# An antibody on the helical face of VapD

The antibody Fv followed here covers a largely helical surface of VapD, an endoribonuclease from Helicobacter pylori. The patch mixes exposed hydrophobic side chains with lysines and polar amides. All structures and outcomes are computed, so any effect on binding is a prediction, not a measurement.

Target sequence: MYAISFDLDTNILKQVYSVSSPNNAYGEVRQILGTLGFQGIQGSVYVNLSVENNLTQVYKAINKLSQIQWFKQAVKDIRAFKVEDWSDFTEIVKSQNLL

Starting antibody: VH: EVQLVESGGGLVQPGRSLRLSCAASGFTNRYYTIHWARQVPGKGLEWVSGIIIILNDAEYADSVKGRFAMSRDNAKNSLYLEMNSLRTEDTALYYCAKEEFPFLAPSSGNMDVWGQGTTVTVSS VL: DIQMTQSPSSLSASVGDRVTITCRASQSVHIFLSWYQQKPGKAPKLLINSASNLQSGVPPWFSGSGSGTDFTLTISSLQPEDFATYYCQQYLDDSDTFGQGTKVEIK

Computed backbone of the complex, before any changes:
Amino acid sequence: MYAISFDLDTNILKQVYSVSSPNNAYGEVRQILGTLGFQGIQGSVYVNLSVENNLTQVYKAINKLSQIQWFKQAVKDIRAFKVEDWSDFTEIVKSQNLL
Amino acid sequence: EVQLVESGGGLVQPGRSLRLSCAASGFTNRYYTIHWARQVPGKGLEWVSGIIIILNDAEYADSVKGRFAMSRDNAKNSLYLEMNSLRTEDTALYYCAKEEFPFLAPSSGNMDVWGQGTTVTVSS
Amino acid sequence: DIQMTQSPSSLSASVGDRVTITCRASQSVHIFLSWYQQKPGKAPKLLINSASNLQSGVPPWFSGSGSGTDFTLTISSLQPEDFATYYCQQYLDDSDTFGQGTKVEIK
Repeated sequence: MYAISFDLDTNILKQVYSVSSPNNAYGEVRQILGTLGFQGIQGSVYVNLSVENNLTQVYKAINKLSQIQWFKQAVKDIRAFKVEDWSDFTEIVKSQNLL
Repeated sequence: EVQLVESGGGLVQPGRSLRLSCAASGFTNRYYTIHWARQVPGKGLEWVSGIIIILNDAEYADSVKGRFAMSRDNAKNSLYLEMNSLRTEDTALYYCAKEEFPFLAPSSGNMDVWGQGTTVTVSS
Repeated sequence: DIQMTQSPSSLSASVGDRVTITCRASQSVHIFLSWYQQKPGKAPKLLINSASNLQSGVPPWFSGSGSGTDFTLTISSLQPEDFATYYCQQYLDDSDTFGQGTKVEIK
């Protein structure tokens, strides 16, 4: 499995995307990444849960995002990494004491 | 400067196999995809397959999946489309085309260089 | 799969005319749409990518617009060399689907 992580500069988003709604940019990225099988797991971290090798989907994602002018201007960092396994402990941490 | 030349087309009976070649020259990097597209006379273009060169990973249209396979010979800068179990509906002019990643050039992300095509006729 | 529908299938026009060709996607393709020109006996030529980005060496009387599902190729003043068939192609997903084409003929 592969994941993509990125950071956007909110001040730049206000200039090149939307003054009033800069965070809508994240929704647009989510939709594009979704067409390639990437699902958001936390913040701006997206994972492709396909059991097949999806490094191809990473390159397609980078290729598409690189065509969006406001994304190119606002991105601070974008990285990909291989994920062997991950877990969500949010409900455990928020629940009553479990030992 | 990038040039693509197709070859290997011909007349072939249904159920038989044919291998198309795409000879490539003038590349300065490995960040590109080579596609095959086809065009039936009097009809439009249809995407057939593509291979991301640096990953050596190929994808296929549903109409050809399981019958067609891409391969390459890096020593000759050649890519191949191996077409098996050919059907009459595979009759077309076959093009190879290049897509470059846009972070190398603003015009990338689509098929910017095409060959001249090679004709495949599948007929009894 | 994403289907691409072009309108019209063909048109007749005179040199100097403004020509408009539309392409509609069955679902949003954002800006990931290209326009190609194909002359008889020739390979397709890329005119526009990313819906509106004019390729180097393409005449300035070509333009593209749109996003989402509705896209337009405009030839602001048709030249003799512009009589050809035009195709749109979406490249958002893996299917890389083409429109059926629009033939532009001399009136």

Numbering runs sequentially along each chain, and antibody residues are marked heavy or light. The binding loops are H1 to H3 and L1 to L3. Each step applies swaps to the baseline, the best design so far, and is compared with it.

## The loops facing the central helix

The first step changes heavy phenylalanine 101 to tryptophan, heavy glycine 109 to serine and light phenylalanine 32 to serine. Heavy Phe101 in H3 rests on target Tyr59 and Asn63, while heavy Gly109 has no stable contact. Light Phe32 in L1 lies against target Ile32, Lys64, Gln67 and Ile68.

The design ranks far worse, and no reliable bound arrangement emerges. Removing the light-chain ring could leave a cavity, or the larger heavy side chains could crowd H3, but these possibilities cannot be separated.

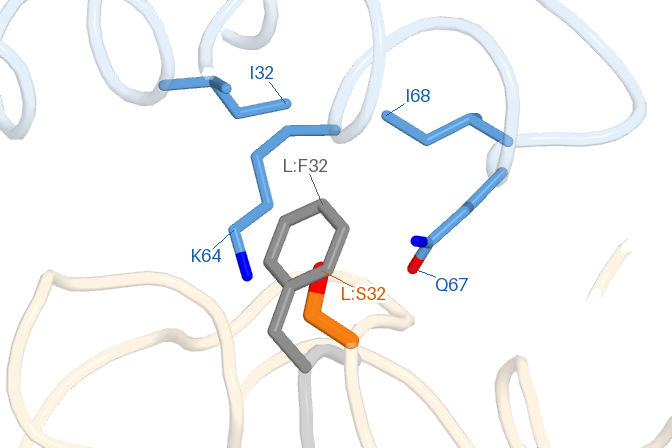
Light phenylalanine 32 to serine, with the old side chain gray, the new one orange, and target Ile32, Lys64, Gln67 and Ile68 blue. Dashes in these pictures mark polar contacts in a single prediction; only those that persist from model to model count as bonds in the text.

Next comes heavy isoleucine 52 to leucine, at an H2 position that only grazes target Thr56. The ranking is about the same, so the baseline stands. Leucine settles against target Thr56 and Tyr59, perhaps because it branches farther from the backbone, but that brings no clear gain here.

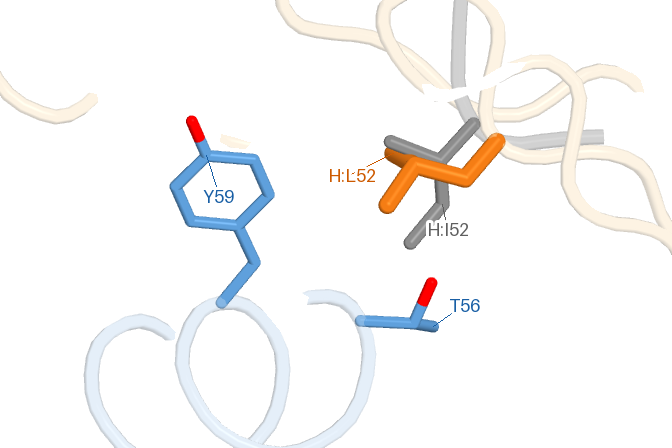
Heavy isoleucine 52 to leucine, beside target Thr56 and Tyr59.

Step three combines heavy serine 108 to threonine, light phenylalanine 32 to tyrosine and light tyrosine 91 to methionine. Heavy Ser108 has no lasting contact, and light Phe32 covers the patch around target Lys64. Light Tyr91 in L3 packs and hydrogen-bonds with target Gln67, while its backbone bonds to target Lys64.

The design ranks level with the baseline and is set aside. Light Tyr32 bonds to the target Lys64 backbone but leaves target Ile68, light Met91 keeps only its backbone bond, and heavy Thr108 brushes target Gln67. Gains and losses may cancel.

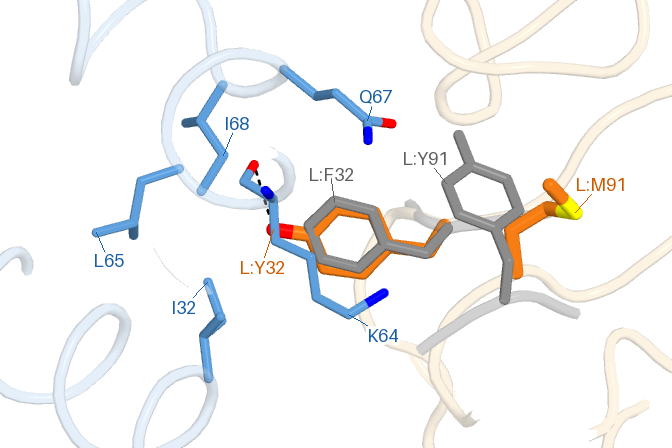
Light phenylalanine 32 to tyrosine and tyrosine 91 to methionine, near target Ile32, Lys64, Gln67 and Ile68.

The fourth step takes heavy phenylalanine 101 to leucine, heavy proline 102 to alanine and light aspartate 93 to isoleucine. Heavy Phe101 touches target Tyr59 and Asn63, heavy Pro102 touches target Asn63 and Gln67, and light Asp93 has no steady partner.

This ranks better and becomes the baseline. Heavy Leu101 retains target Asn63, and light Ile93 just reaches target Thr35. Heavy Ala102 stays on target Gln67 and forms a backbone hydrogen bond to target Asn63. Unlike proline, alanine has a backbone NH to donate, a plausible advantage, though no swap is tested alone.

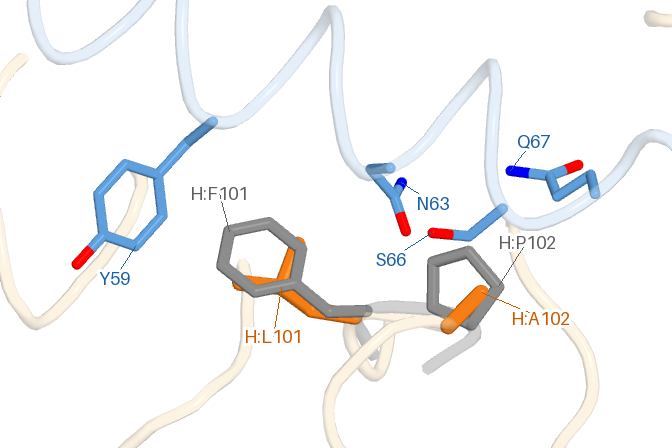
Heavy proline 102 to alanine and phenylalanine 101 to leucine, along target Tyr59, Asn63, Ser66 and Gln67.

## The surface around target Thr56 and Lys60

Step five pairs heavy isoleucine 52 to leucine with heavy alanine 105 to serine. The isoleucine now skims target Thr56, Tyr59 and Lys60, while the alanine has no regular contact.

The pair ranks better, and both are carried forward. Heavy Leu52 packs against target Thr56 and Tyr59, and heavy Ser105 remains unengaged. Farther away, light His30 gains a hydrogen bond to target Glu28 and packing on it and target Ile68. Since leucine alone was neutral earlier, the benefit may come from the serine, the altered baseline or their combination.

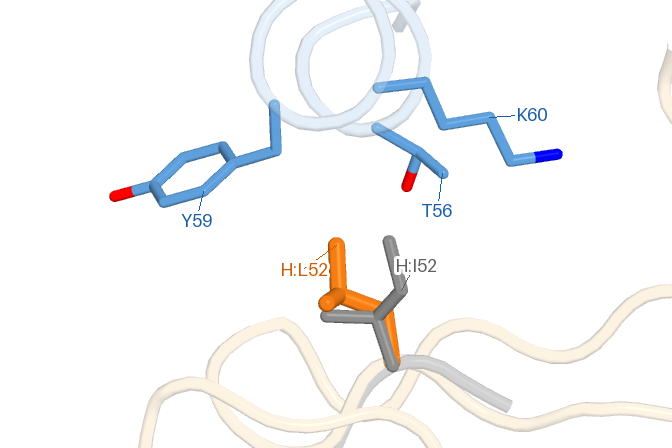
Heavy isoleucine 52 to leucine, facing target Thr56, Tyr59 and Lys60.

Step six changes light serine 50 to threonine and light aspartate 94 to tyrosine. The serine, in L2, hydrogen-bonds to target Gln67, and the aspartate forms a salt bridge with target Lys60.

The ranking holds steady, and neither swap is kept. Light Thr50 merely packs on target Gln67, light Tyr94 finds no stable partner, and light His30 leaves target Ile68. The lost polar links appear dispensable here, perhaps because water competes for them.

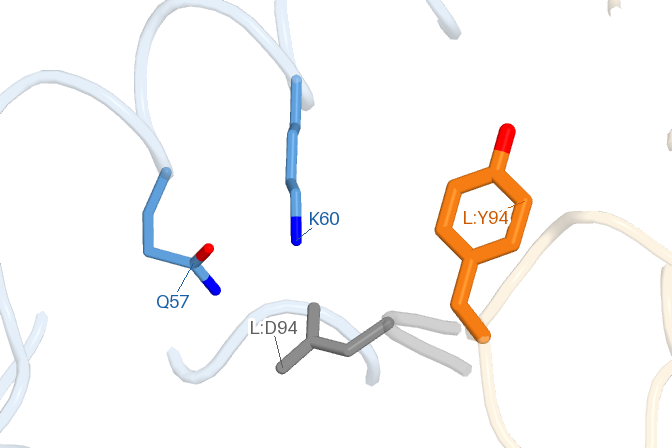
Light aspartate 94 to tyrosine, near target Gln57 and Lys60.

Heavy leucine 52 to aspartate then puts a charge where the leucine meets target Thr56 and Tyr59. It ranks worse and is dropped.

The aspartate gains a salt bridge to target Lys60, and light His30 picks up target Gln31. However, heavy Ile54 loses target Tyr59, heavy Leu55 loses target Leu55, and heavy Asp57 loses its bond to target Thr56. A hydrophobic side chain here probably helps seat the whole H2 loop.

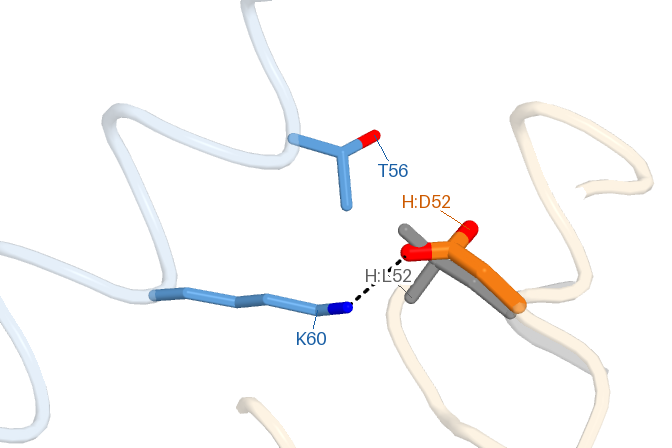
Heavy leucine 52 to aspartate, with the old binder overlaid on the new pose, near target Thr56 and Lys60.

Step eight brings heavy leucine 55 to asparagine, heavy glutamate 59 to tyrosine and light aspartate 94 to glutamine. The leucine covers target Leu55, Thr56 and Tyr59, and the acids each pair with target Lys60.

The result ranks worse, leaving the baseline in place. Heavy Asn55 trades its packing for a hydrogen bond to target Thr56. Heavy Tyr59 leans on target Lys60, which light Gln94 scarcely reaches. Leaving that lysine without a countercharge may be costly, as may uncovering the hydrophobic patch.

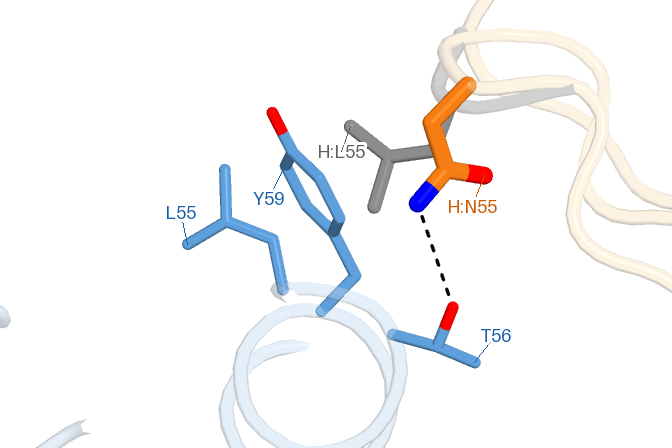
Heavy leucine 55 to asparagine, opposite target Leu55, Thr56 and Tyr59.

## The light-chain side

Step nine makes light phenylalanine 32 to leucine and light tyrosine 91 to arginine. The phenylalanine spans target Ile32, Lys64, Gln67 and Ile68, while the tyrosine engages target Lys64 and Gln67.

The design ranks about the same and is not adopted. Light Leu32 holds only target Lys64 and Gln67, light Arg91 keeps just the backbone bond, and light Ser50 loses its bond to target Gln67. Neighbors may compensate, as light Leu92 reaches target Ile32 and light Ile93 settles on target Thr35. Neither ring seems essential.

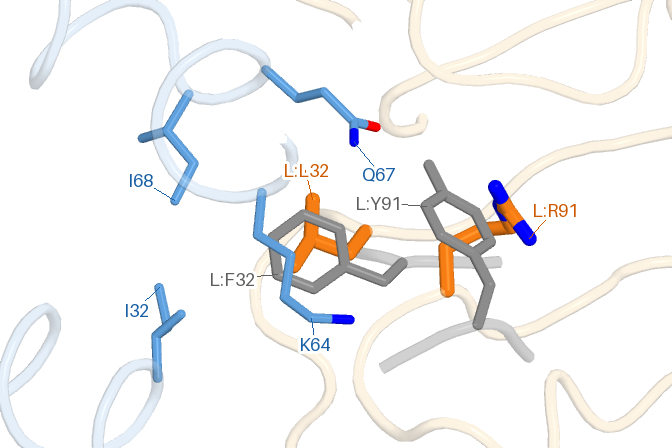
Light phenylalanine 32 to leucine and tyrosine 91 to arginine, around target Ile32, Lys64, Gln67 and Ile68.

Light leucine 92 to phenylalanine follows, enlarging a side chain that lies on target Thr35 and Lys64. There is no clear change in rank, so leucine stays. The ring packs on target Ile32 and Thr35, and the backbone bonds to target Lys64. This spot apparently accepts either hydrophobic shape.

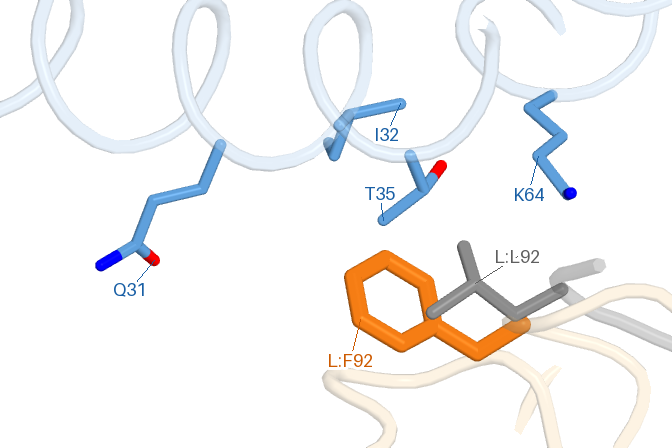
Light leucine 92 to phenylalanine, among target Gln31, Ile32, Thr35 and Lys64.

## The H3 loop and its neighbors

Step eleven is heavy glutamate 100 to glutamine, at a position in faint contact with target Asn63. It ranks better and joins the baseline.

The glutamine has no steady target contact. Elsewhere, light Asn49 in the framework gains a hydrogen bond to target Gln67, and light Tyr91 loses its backbone bond to target Lys64. The effect looks indirect: removing a charge may ease the fit of H3.

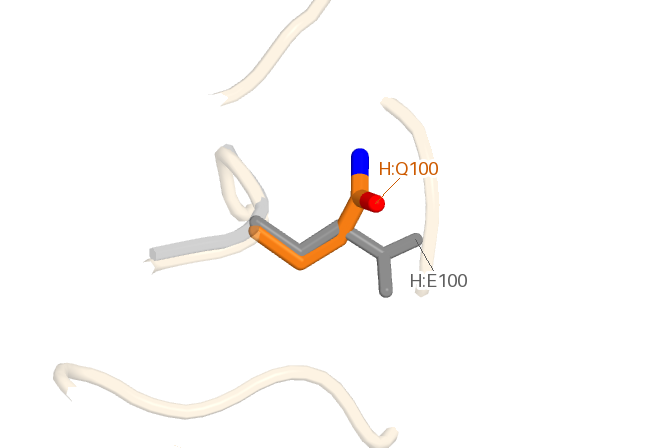
Heavy glutamate 100 to glutamine, with no target residue near enough to draw.

Step twelve changes heavy leucine 104 to valine, heavy serine 108 to glycine and light serine 95 to proline. None of the old residues consistently touches the target.

The combination ranks better, and all three are kept. Only heavy Gly108 so much as brushes the target, at Gln67, while light Tyr91 regains its backbone bond to target Lys64. Direct contacts explain little, though glycine's flexibility and proline's rigidity could help shape the loops.

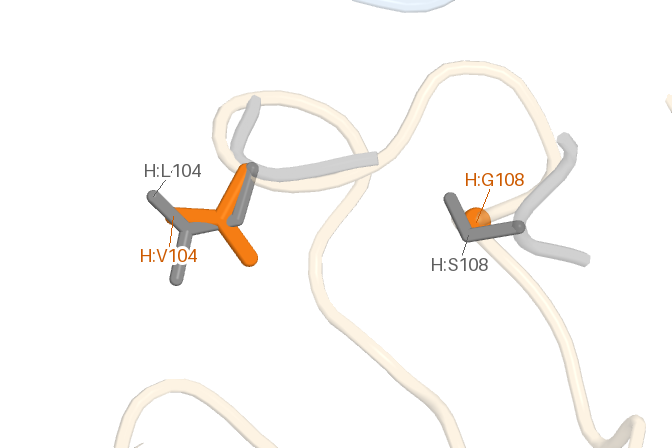
Heavy serine 108 to glycine and leucine 104 to valine, with no target residue close enough to show.

Over in H2, heavy leucine 55 to threonine shortens the side chain covering target Leu55, Thr56 and Tyr59. The design ranks on a par with the baseline, which is retained.

Threonine still packs on target Leu55 and Tyr59 and hydrogen-bonds to target Thr56, which heavy Asp57 now also presses against. Its methyl group may preserve packing that asparagine could not.

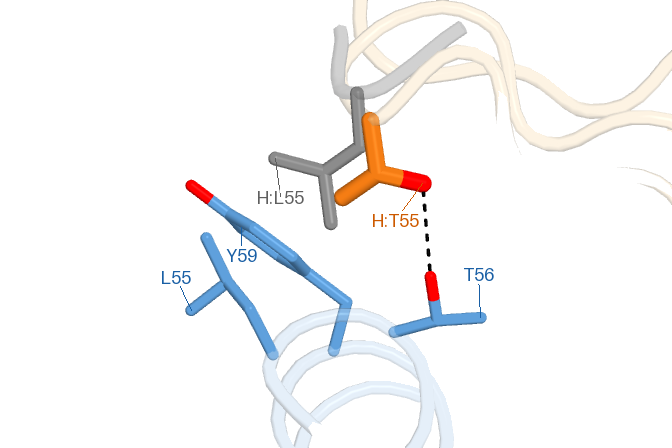
Heavy leucine 55 to threonine, against target Leu55, Thr56 and Tyr59.

Step fourteen combines heavy leucine 101 to glutamine, heavy alanine 102 to serine and heavy glycine 109 to glutamate. The leucine rests on target Asn63. The alanine bonds to that residue through its backbone and packs on target Ser66 and Gln67, while the glycine skims target Asn63 and Gln67.

This version ranks worse and is discarded. Heavy Gln101 stays on target Asn63, and heavy Ser102 adds hydrogen bonds there but leaves target Ser66. Heavy Glu109 has no stable partner, and light Asn49 loses target Gln67. The new bonds may not repay the cost of shedding water from a more polar loop.

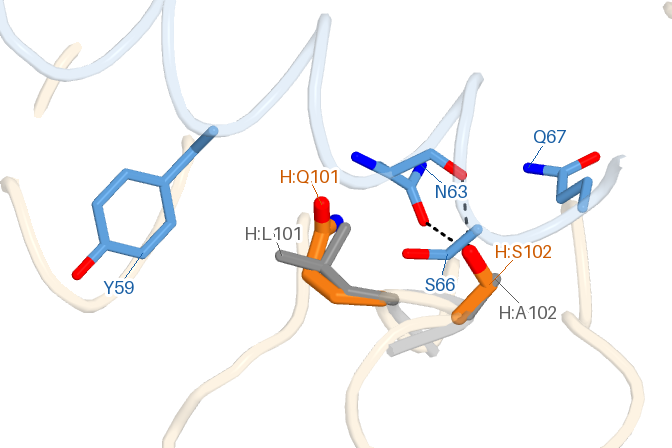
Heavy alanine 102 to serine and leucine 101 to glutamine, beside target Tyr59, Asn63, Ser66 and Gln67.

Step fifteen takes heavy alanine 102 to isoleucine and light isoleucine 93 to alanine. The heavy alanine sits against target Asn63, Ser66 and Gln67, and the light isoleucine against target Thr35.

The pair ranks worse, so neither is kept. Heavy Ile102 retains the backbone bond and adds packing on target Asn63, while light Ala93 hardly reaches target Thr35. Light Leu92 gains contacts, but heavy Glu99 and light Asn49 lose their hydrogen bonds to target Asn63 and Gln67, respectively. Crowding in H3, thinner packing in L3, or both could be responsible.

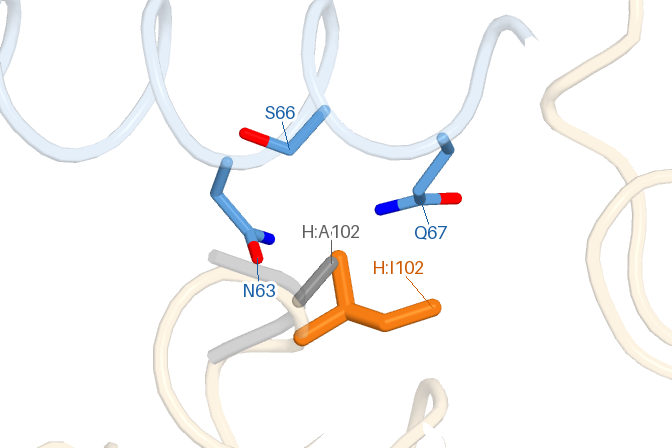
Heavy alanine 102 to isoleucine, next to target Asn63, Ser66 and Gln67.

## The whole interface

The best design comes from step twelve and carries the swaps from steps four, five, eleven and twelve. It ranks far better than the start, and its interface is modeled with confidence.

Final antibody: VH: EVQLVESGGGLVQPGRSLRLSCAASGFTNRYYTIHWARQVPGKGLEWVSGILIILNDAEYADSVKGRFAMSRDNAKNSLYLEMNSLRTEDTALYYCAKEQLAFVSPSGGNMDVWGQGTTVTVSS VL: DIQMTQSPSSLSASVGDRVTITCRASQSVHIFLSWYQQKPGKAPKLLINSASNLQSGVPPWFSGSGSGTDFTLTISSLQPEDFATYYCQQYLIDPDTFGQGTKVEIK

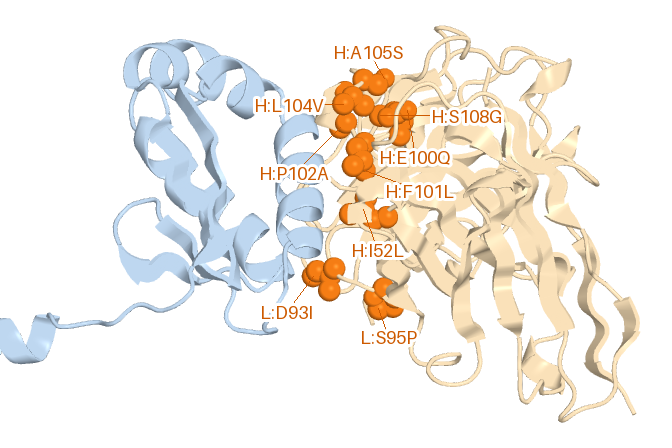
The final complex, with the target pale blue, the binder pale orange and side chains that differ from the start as orange spheres.

The predictions favor hydrophobic cover over target Leu55, Thr56 and Tyr59, supplied by heavy Leu52, Ile54 and Leu55, with heavy Tyr31 and Phe103 also on the target tyrosine. Threonine is tolerated at heavy 55. Target Lys60 appears to want an acid nearby: heavy Glu59 and light Asp94 both serve, though the latter can be spared.

Around target Asn63, Ser66 and Gln67, the favored H3 has neutral glutamine at heavy 100, leucine at heavy 101 and a small alanine with a free backbone NH at heavy 102. Target Ile32, Thr35, Lys64 and Ile68 suit sizable hydrophobic or aromatic residues at light 32, 92 and 93, while light Asn49, Ser50 and Tyr91 hydrogen-bond to target Gln67.

The clearest thing to avoid is aspartate at heavy 52. Grouped swaps also caution against serine at light 32, a bulkier or more polar H3 contact segment, and stripping away the acids around target Lys60. On this surface, an added salt bridge or hydrogen bond does not by itself predict tighter binding.